A binder for this site on a protein phosphatase from Actinomycetes faced a problem of mixed chemistry. The surface set tryptophan rings and a methionine, which offer nonpolar contact, among acidic and basic side chains that are costly to take out of water without a partner.

The target sequence was: MDYKAPTYAASREANEELWSEVLPGLWQGGTHWKDVLWNTDRDHQNITRDDFDLVVTMYADANPVDWFVEEIRLGVMDAHIDDVDLPRILSVAKRVHKAWKQGDKVLIRCQAGWNRSGLITALVLIKDGMDAAAAIDLIRERRSPSALCNRSFAEWLVEQGETAVLELTPTS

The starting design, a helical minibinder of 82 residues, was: NSRAKLIEELAEVLIELAEKFIENDKISAEDFQKELPEEFQKIMKKYIKDGMDKEEALKIVFEILLFAEIIVNYLTFYRRER

A model of the two together, with the target as the first chain:
């Protein structure tokens, strides 16, 4: 599968889908080019409590959310799965799942909104009972056909994602 | 023009770091991903100081970094399979 951002690349100057609702209250998305730390203008778009209750930010240069929004900043490379901190990723997926099931509106974001955010979103869906292939298909349908184009993330989710999530759940 | 020159200079940095990543194990994927935004920001500031429109420069740098992230991912697979 080619690494392309059809929505982003095709409509860079047009209205862009920054965030996509994968299931009610569970959102996956990217970061706007104005909302980065290297933009010194003070006229930034802030995510507020009117937008989300919890935001997971996986792009180092994304501006922080408003003070009153709970934010988890998780430094993860969009690289090979063997090079990412899986224990931290799984821990964050567990926290997101809990918040979402309690009724919180959650955004999981990275730069493009495809791979890093897709990895956690998929794990949340798997923890909620969806099989891995179905979770990936749903994310690609609702966010982008290019979501989880990082092959090592997608392959790991299918091969190990259900097992990894079971390790987060106490035995019955 | 300044747009084309900015893009060319950013591409040259991307190629240089990519060559270091592929041809030997001198830099990690983490180092590649950290160095690229730092170099791009330095270049962006130079062009803005020389009169390029700030929003245009920011948008170009952001878009090329987005593309570069995809390329770094692909090169990581390539290096592992060589």
């Amino acid at each position: 599968m080619d690494y392309k951002a059809p929505t982003y690349a095709a409509s860079r100057e047009a209205n862009e889908e920054l965030w996509s609702e994968v299931l009610p209250g569970l959102w996956q998305g990217g970061t706007h080019w104005k909302d980065v730390l290297w933009n010194t203008d003070r006229d930034h778009q802030n995510i507020t409590r009117d937008d989300f209750d919890l935001v997971v930010t996986m792009y180092a240069d994304a501006n922080p959310v408003d003070w009153f929004v709970e934010e988890i900043r998780l430094g993860v490379m969009d690289a090979h799965i063997d090079d990412v901190d899986l224990p931290r990723i799984l821990s964050v997926a567990k926290r997101v799942h809990k918040a979402w099931k309690q009724g919180d509106k959650v955004l999981i974001r990275c730069q493009a909104g495809w791979n890093r955010s897709g990895l956690i979103t998929a794990l949340v869906l798997i923890k909620d009972g969806m099989d891995a292939a179905a979770a990936i298909d749903l994310i690609r349908e609702r966010r982008s056909p290019s979501a989880l184009c990082n092959r090592s993330f997608a392959e790991w989710l299918v091969e190990q994602g259900e097992t990894a999530v079971l390790e987060l759940t106490p035995t019955s | 023009n300044s747009r084309a020159k900015l893009i060319e200079e950013l591409a040259e940095v991307l190629i240089e770091l990519a060559e270091k990543f592929i041809e030997n194990d001198k830099i990690s994927a983490e180092d590649f991903q950290k160095e690229l935004p730092e170099e791009f920001q330095k270049i962006m500031k130079k062009y803005i100081k020389d009169g390029m429109d700030k929003e245009e420069a920011l948008k170009i740098v952001f878009e090329i970094l987005l593309f570069a992230e995809i390329i770094v991912n692909y090169l990581t697979f390539y290096r592992r399979e060589r």

Every structure and binding outcome here was predicted by computation, not measured. The binder's third helix ran from the target's Trp33 and Trp38, past Gln111, to His80 and Arg151, while its second helix touched the target's Met77 and Trp38. A script chose the edits, always to the binder, and each design was compared with the best so far, the working design.

Under Gln33→Leu/Pro37→Arg, interaction with the target was predicted to be disfavored. On the second helix, leucine rested against the target's Met77 as glutamine had, and arginine formed a salt bridge with the target's Asp61, which proline had only grazed. These contacts did not explain the decline, and the starting design stayed.

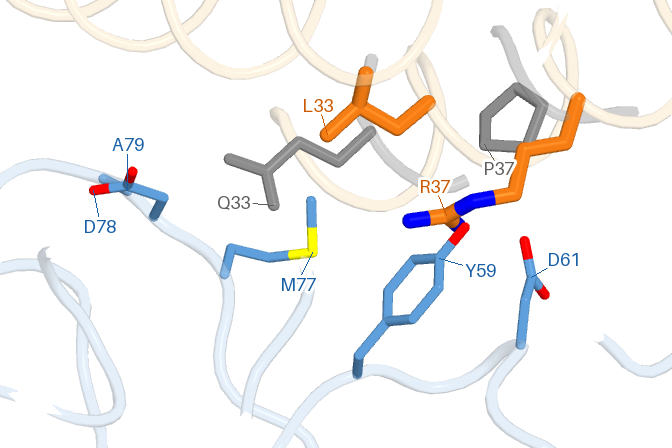
Gln33→Leu/Pro37→Arg near the target's Met77 and Asp61, with old side chains in gray, new ones in orange and target residues in blue. The close-ups each come from a single predicted structure, whose polar contacts are dashed; a bond that most other predictions lack is treated as absent in the text.

Honestly, Lys54→Asp/Glu69→His looked like a predicted step backward. On the third helix, lysine had bonded to the target's Thr40 and Asp41, and glutamate had paired with the target's Arg116. The variant could not be placed reliably, so repulsion between the new aspartate and that Asp41 was only a possible cause.

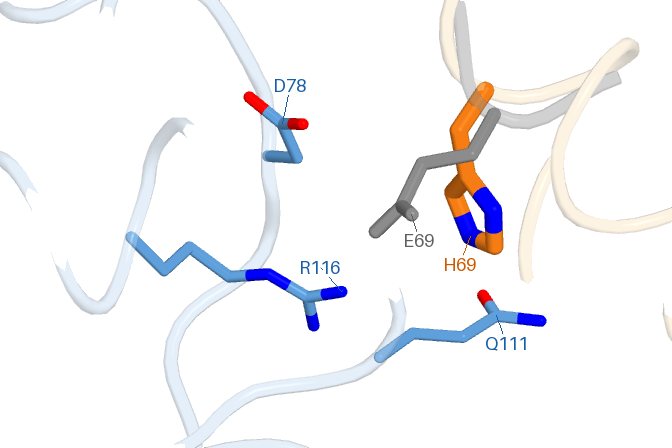
Glu69→His beside the target's Asp78, Gln111 and Arg116.

For Glu69→Gly/Arg80→Lys, the computed binding verdict was neutral. Glycine gave up the bridge to the target's Arg116 but also removed a negative charge near its Asp78, which may have compensated. Lysine kept the target's His80 and Asp83 as partners and lost Asp82. Neither edit was retained.

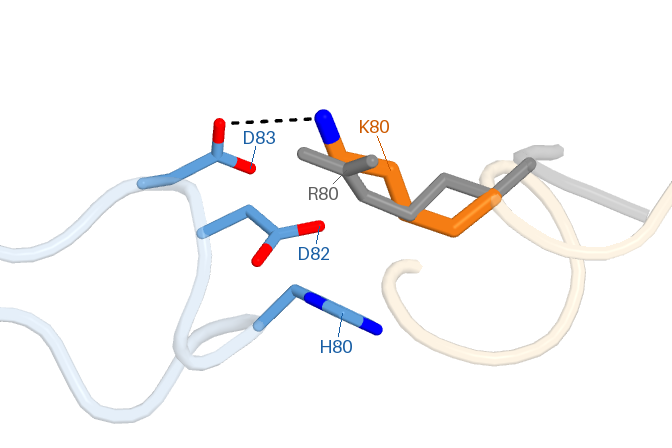
Arg80→Lys with the target's His80, Asp82 and Asp83.

With Ala29→Val/Leu66→Ala, predicted binding was essentially unaffected. Valine leaned on the target's Met77, which the original alanine had only brushed. At position 66, alanine kept the target's Gln111 and exchanged Ala112 for Tyr8. The starting design remained in place.

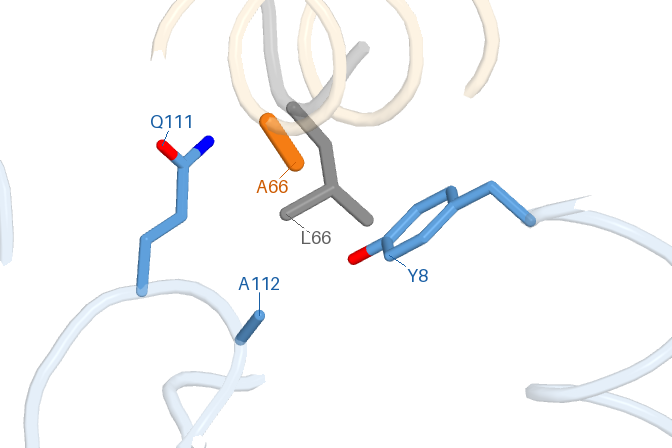
Leu66→Ala among the target's Tyr8, Gln111 and Ala112.

Glu55→Asp/Tyr74→Glu looked like an improvement in the model and became the working design. Aspartate preserved glutamate's contact with the target's Trp33 and its bridge to Lys34, still close to the like-charged Asp41. Where tyrosine had found no steady partner, Glu74 paired with the target's Arg151, and the binder's Asn73 gained a hydrogen bond to the target's Asp78. The added polar contacts plausibly helped, though the edits could not be credited separately.

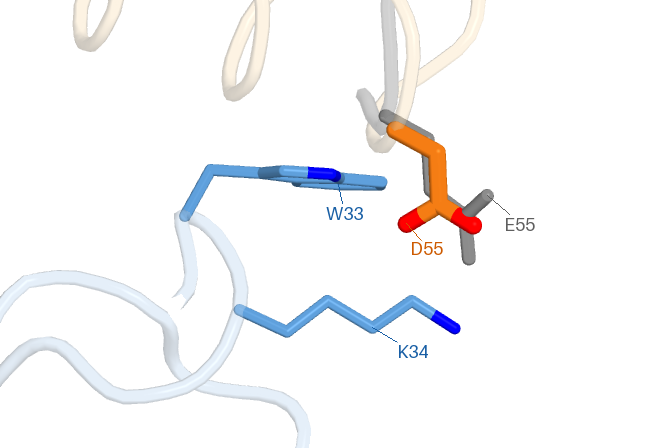
Glu55→Asp next to the target's Trp33 and Lys34.

Looking at Ile70→Leu/Phe77→Tyr, the predicted verdict was favorable, and both edits were carried forward. Leucine settled against the target's Trp114, which isoleucine had scarcely reached. Tyrosine left the target's His80, kept phenylalanine's contacts with Arg151 and Ser152, and hydrogen-bonded to Glu155. A ring tipped with a hydroxyl seemed suited to that polar patch, although leucine may have contributed too.

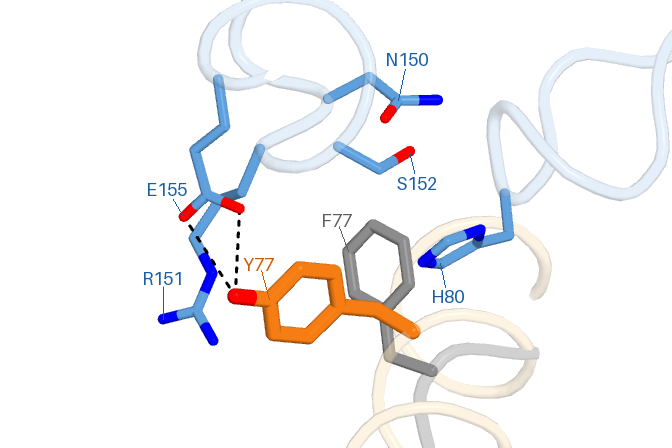
Phe77→Tyr with the target's His80, Arg151, Ser152 and Glu155.

Under Phe62→Asp/Glu74→Asp, computed binding was about unchanged, and the working design stood. Phenylalanine had nestled among the target's His32, Trp33, Val36, Trp38 and Tyr59. Aspartate lost most of this but bridged to the target's Arg12 and hydrogen-bonded to Gln111, perhaps an even trade. Neither acid at position 74 had a steady partner in this comparison, so the earlier bridge appeared intermittent.

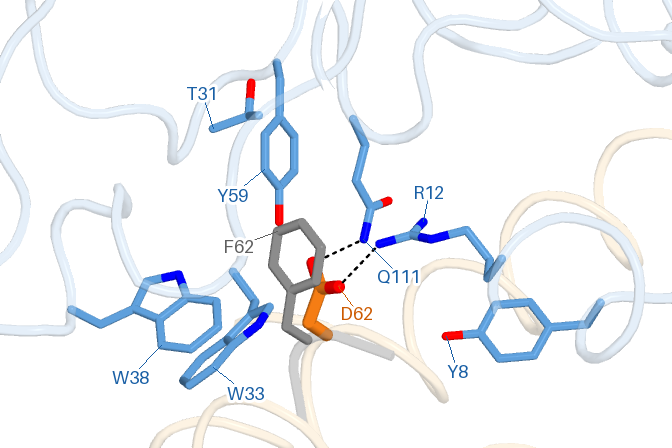
Phe62→Asp amid the target's Arg12, Trp33, Trp38, Tyr59 and Gln111.

Glu69→Gln/Thr76→Ser looked like a wash in the prediction and was set aside. Glutamine replaced the bridge to the target's Arg116 with a hydrogen bond and removed the like charge beside Asp78. Serine stayed against the target's Ala79 but lacked threonine's bond to the His80 backbone.

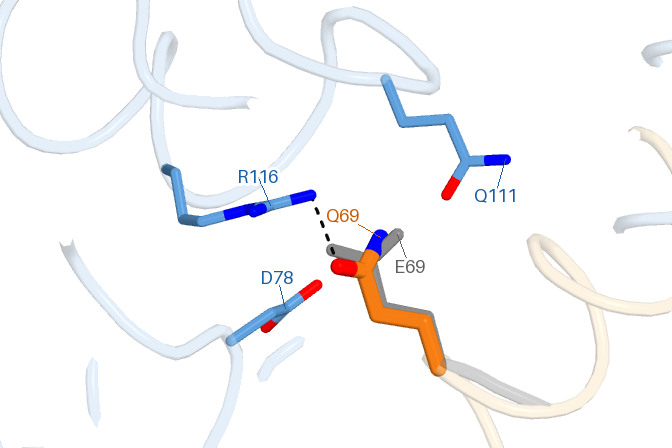
Glu69→Gln with the target's Asp78, Gln111 and Arg116.

For Leu58→Gly/Leu66→Ile, the modelled verdict was neutral, and neither was kept. Glycine nearly abandoned leucine's contacts with the target's Trp33, Trp38 and Asn39, while isoleucine held the target's Gln111 and Ala112 and added Trp114. Either the changes cancelled or neither mattered much.

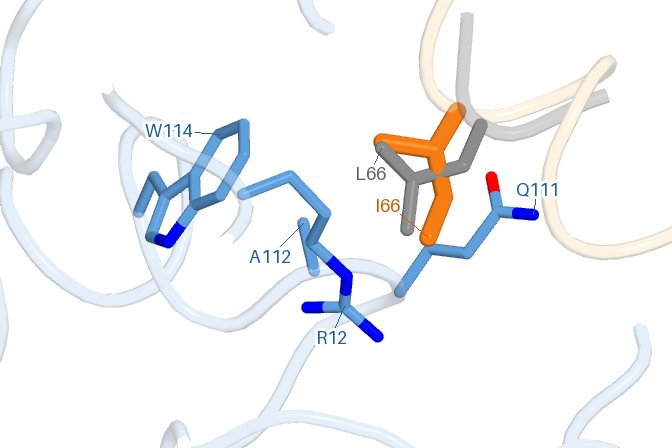
Leu66→Ile near the target's Gln111, Ala112 and Trp114.

With Leu58→Lys/Glu69→Leu, interaction was predicted to be disfavored. Lysine kept leucine's contacts, hydrogen-bonded to the target's Asn39 and bridged to Asp41. Leu69 hardly engaged the target's Asp78, Gln111 or Arg116, and the binder's Thr76 lost its bond to the target's backbone. Since glycine had been tolerated at position 69, a greasy side chain among polar groups was a likelier problem than the missing bridge alone.

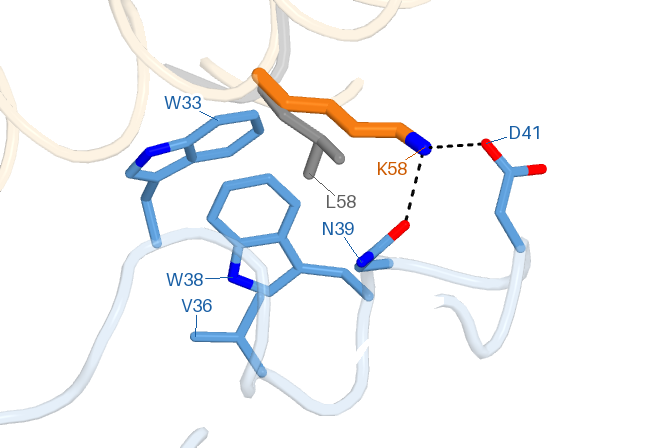
Leu58→Lys beside the target's Trp33, Trp38, Asn39 and Asp41.

Gln33→Tyr/Leu66→Ile looked like a large predicted improvement and became the working design. Tyrosine kept glutamine's contact with the target's Met77 and added a hydrogen bond to the Asp78 backbone. Isoleucine met the target's Gln111 and Ala112, just as leucine had. Having already appeared in a neutral design, it seemed the smaller contributor, though tyrosine was never tested alone.

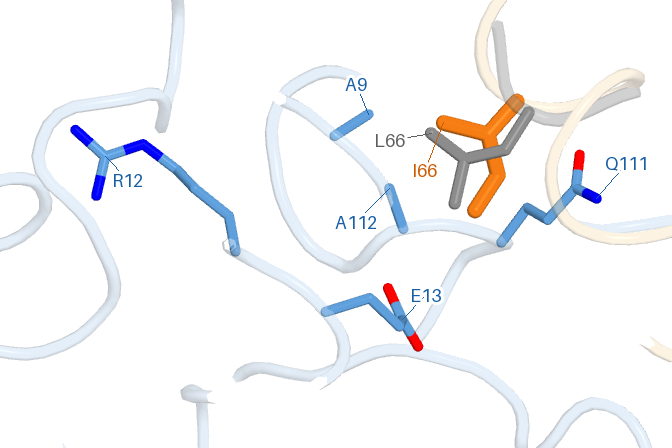
Leu66→Ile with the target's Arg12, Gln111 and Ala112.

Looking at Leu70→Lys/Tyr77→Leu, the computed verdict was strongly unfavorable. Lysine still lay against the target's Trp114, but brought a charge to a nonpolar contact. Leu77 touched the target's His80 and Arg151 while losing Ser152 and the bond to Glu155, and the binder's Thr76 again lost its backbone partner. Either edit could have been responsible.

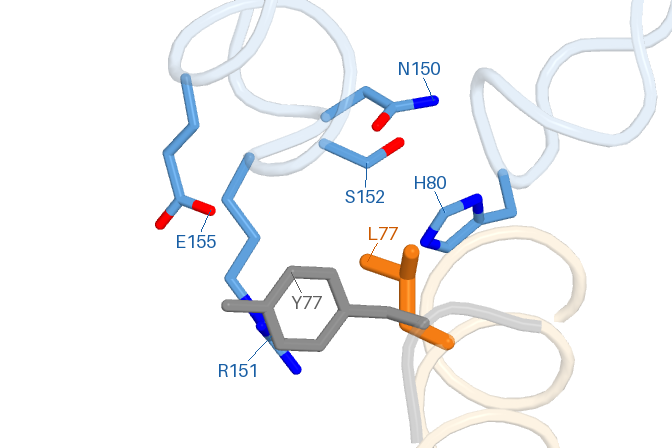
Tyr77→Leu among the target's His80, Arg151, Ser152 and Glu155.

Under Glu30→Tyr/Thr76→His, binding was predicted to be heavily disfavored. Tyrosine made fuller contact with the target's Met77 than glutamate had, and histidine kept the bond to the target's His80 backbone while adding one to Asp83. However, the binder's Asn73 drew away from the target's Ala79, and its Glu69 from Gln111. The larger side chains may have disturbed the seating of the third helix.

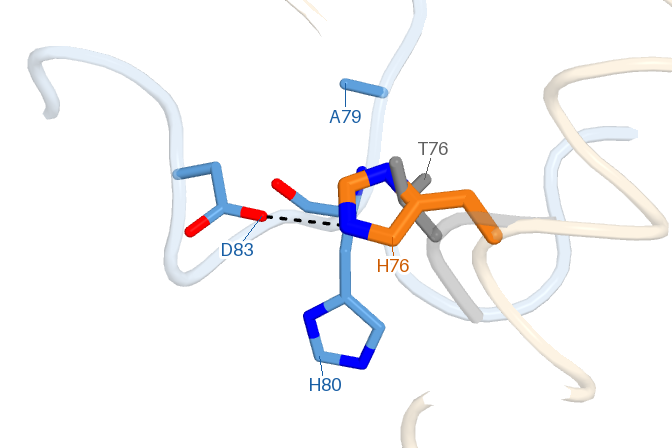
Thr76→His by the target's Ala79, His80 and Asp83.

Honestly, Pro37→Gln/Glu81→Trp looked like a long step backward in the model. Glutamine gained a hydrogen bond to the target's Asp61. Tryptophan found no lasting partner where glutamate had bonded to the target's His80, and the binder's Ala29 slipped off the target's Met77. Both designs replacing Pro37 had now fared worse, suggesting that proline helped shape the second helix, although each carried another edit.

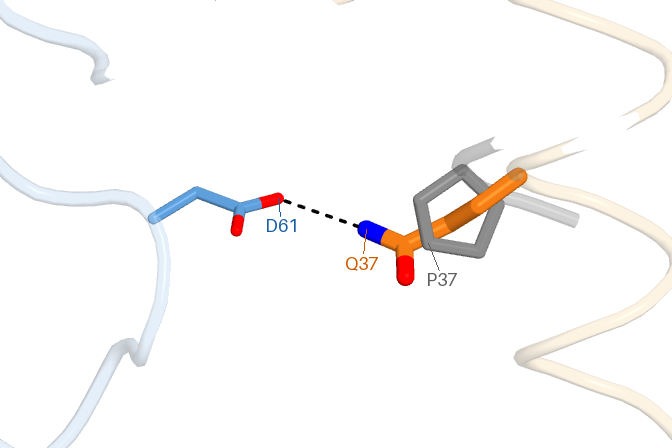
Pro37→Gln opposite the target's Asp61.

For Leu58→Lys/Asn73→Ser, the predicted verdict was neutral, leaving the working design unchanged. Lysine again added bonds to the target's Asn39 and Asp41. Serine bonded to the target's Asp78 through its backbone but lost asparagine's contacts with Ala79 and Asn150. This pointed tentatively to Leu69 as the liability in the earlier Lys58 design.

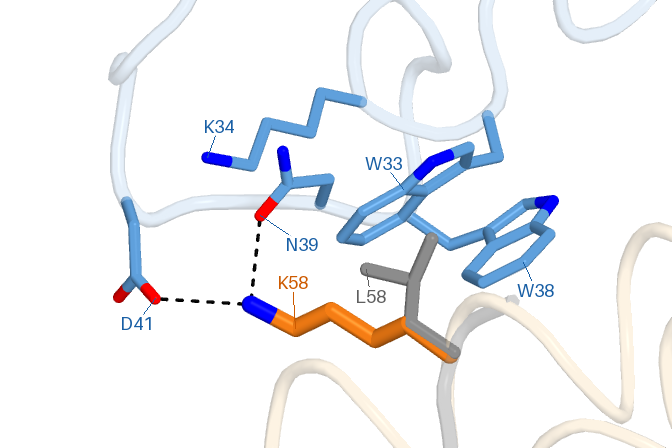
Leu58→Lys with the target's Trp33, Trp38, Asn39 and Asp41.

With Phe62→Tyr/Val72→Ala, modelled interaction was disfavored. Tyrosine kept most of phenylalanine's neighbors and bonded to the target's Thr31 backbone, but lost His32. Alanine, like valine, only skimmed the target's Asp78. Given that aspartate had been tolerated at position 62, these modest contact changes offered no clear explanation.

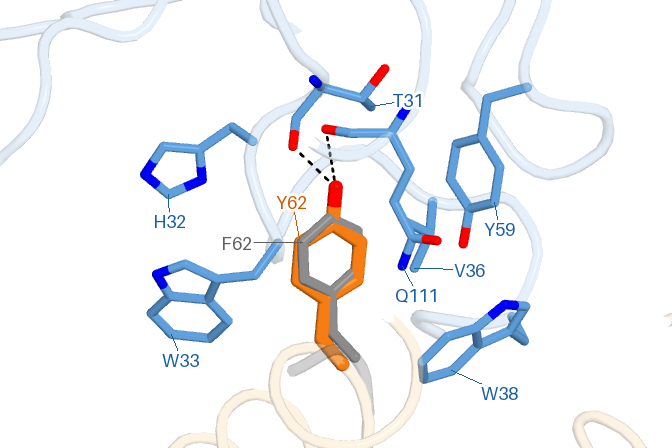
Phe62→Tyr among the target's Thr31, His32, Trp33, Trp38 and Tyr59.

Phe62→Lys/Glu69→Pro looked like a severe predicted setback. It removed the ring from the target's aromatic cluster and the acid from its Arg116, and no dependable binding arrangement emerged. Proline may have distorted the third helix, or lysine may have been unwelcome near the target's Arg12.

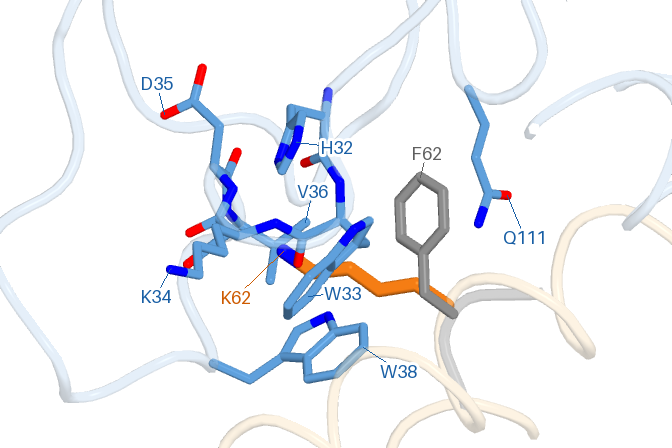
Phe62→Lys, overlaid on the earlier design's pose, near the target's His32, Trp33, Trp38 and Gln111.

Looking at Leu65→Tyr/Tyr77→Asp, the computed verdict was sharply unfavorable. Tyr65 lost leucine's contact with the target's Trp38 and only grazed Tyr59 and Gln111. Asp77 bridged to the target's Arg151 but surrendered Ser152 and Glu155. Both designs lacking a ring at position 77 had fared far worse, consistent with its importance, though neither isolated it.

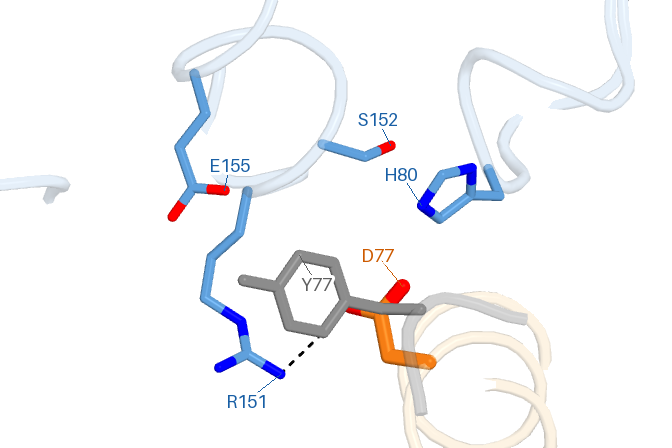
Tyr77→Asp beside the target's His80, Arg151, Ser152 and Glu155.

The best design overall therefore carried Gln33→Tyr/Glu55→Asp/Leu66→Ile/Ile70→Leu/Tyr74→Glu/Phe77→Tyr. It was predicted to bind far better than the start, with a confidently modelled interface.

Its sequence was: NSRAKLIEELAEVLIELAEKFIENDKISAEDFYKELPEEFQKIMKKYIKDGMDKDEALKIVFEILIFAELIVNELTYYRRER

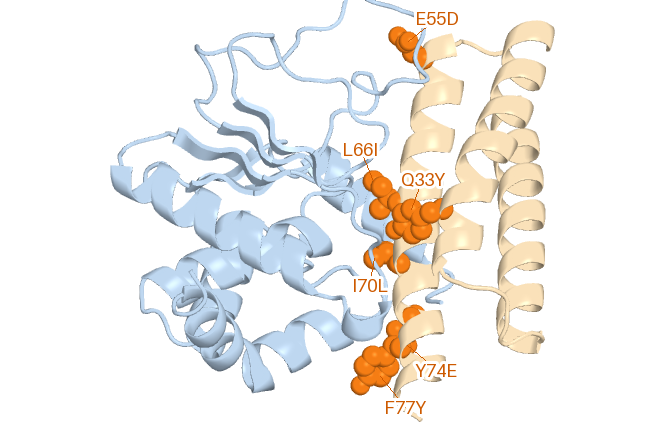
The final complex, with the target in pale blue, the binder in pale orange and side chains that differ from the start as orange spheres.

Taken together, the predictions favored tyrosines at binder positions 33 and 77, one lying on the target's Met77 and bonding to the Asp78 backbone, the other lying on Arg151 and bonding to Glu155. They favored leucine at 70 against the target's Trp114, leucine at 65 against Trp38, and isoleucine at 66 against Gln111 and Ala112. Phenylalanine at 62 filled the target's aromatic cluster, although a design with aspartate there held level. Around these, the preferred design set acids at 55 and 74 near the target's Lys34 and Arg151, a base at 80 near Asp83, and a small hydroxyl side chain at 76. Position 58 was permissive, and 69 accepted glutamate, glutamine or glycine.

With the caution that edits always came in pairs, the predictions argued against replacing the binder's Pro37, losing the ring at 77, adding bulk at 30, 65, 76 or 81, placing lysine at 62 or 70, or putting leucine, histidine or proline at 69. An added salt bridge or hydrogen bond was no guarantee of a predicted gain, and the favored designs were those that added polar bonds while keeping their nonpolar contacts.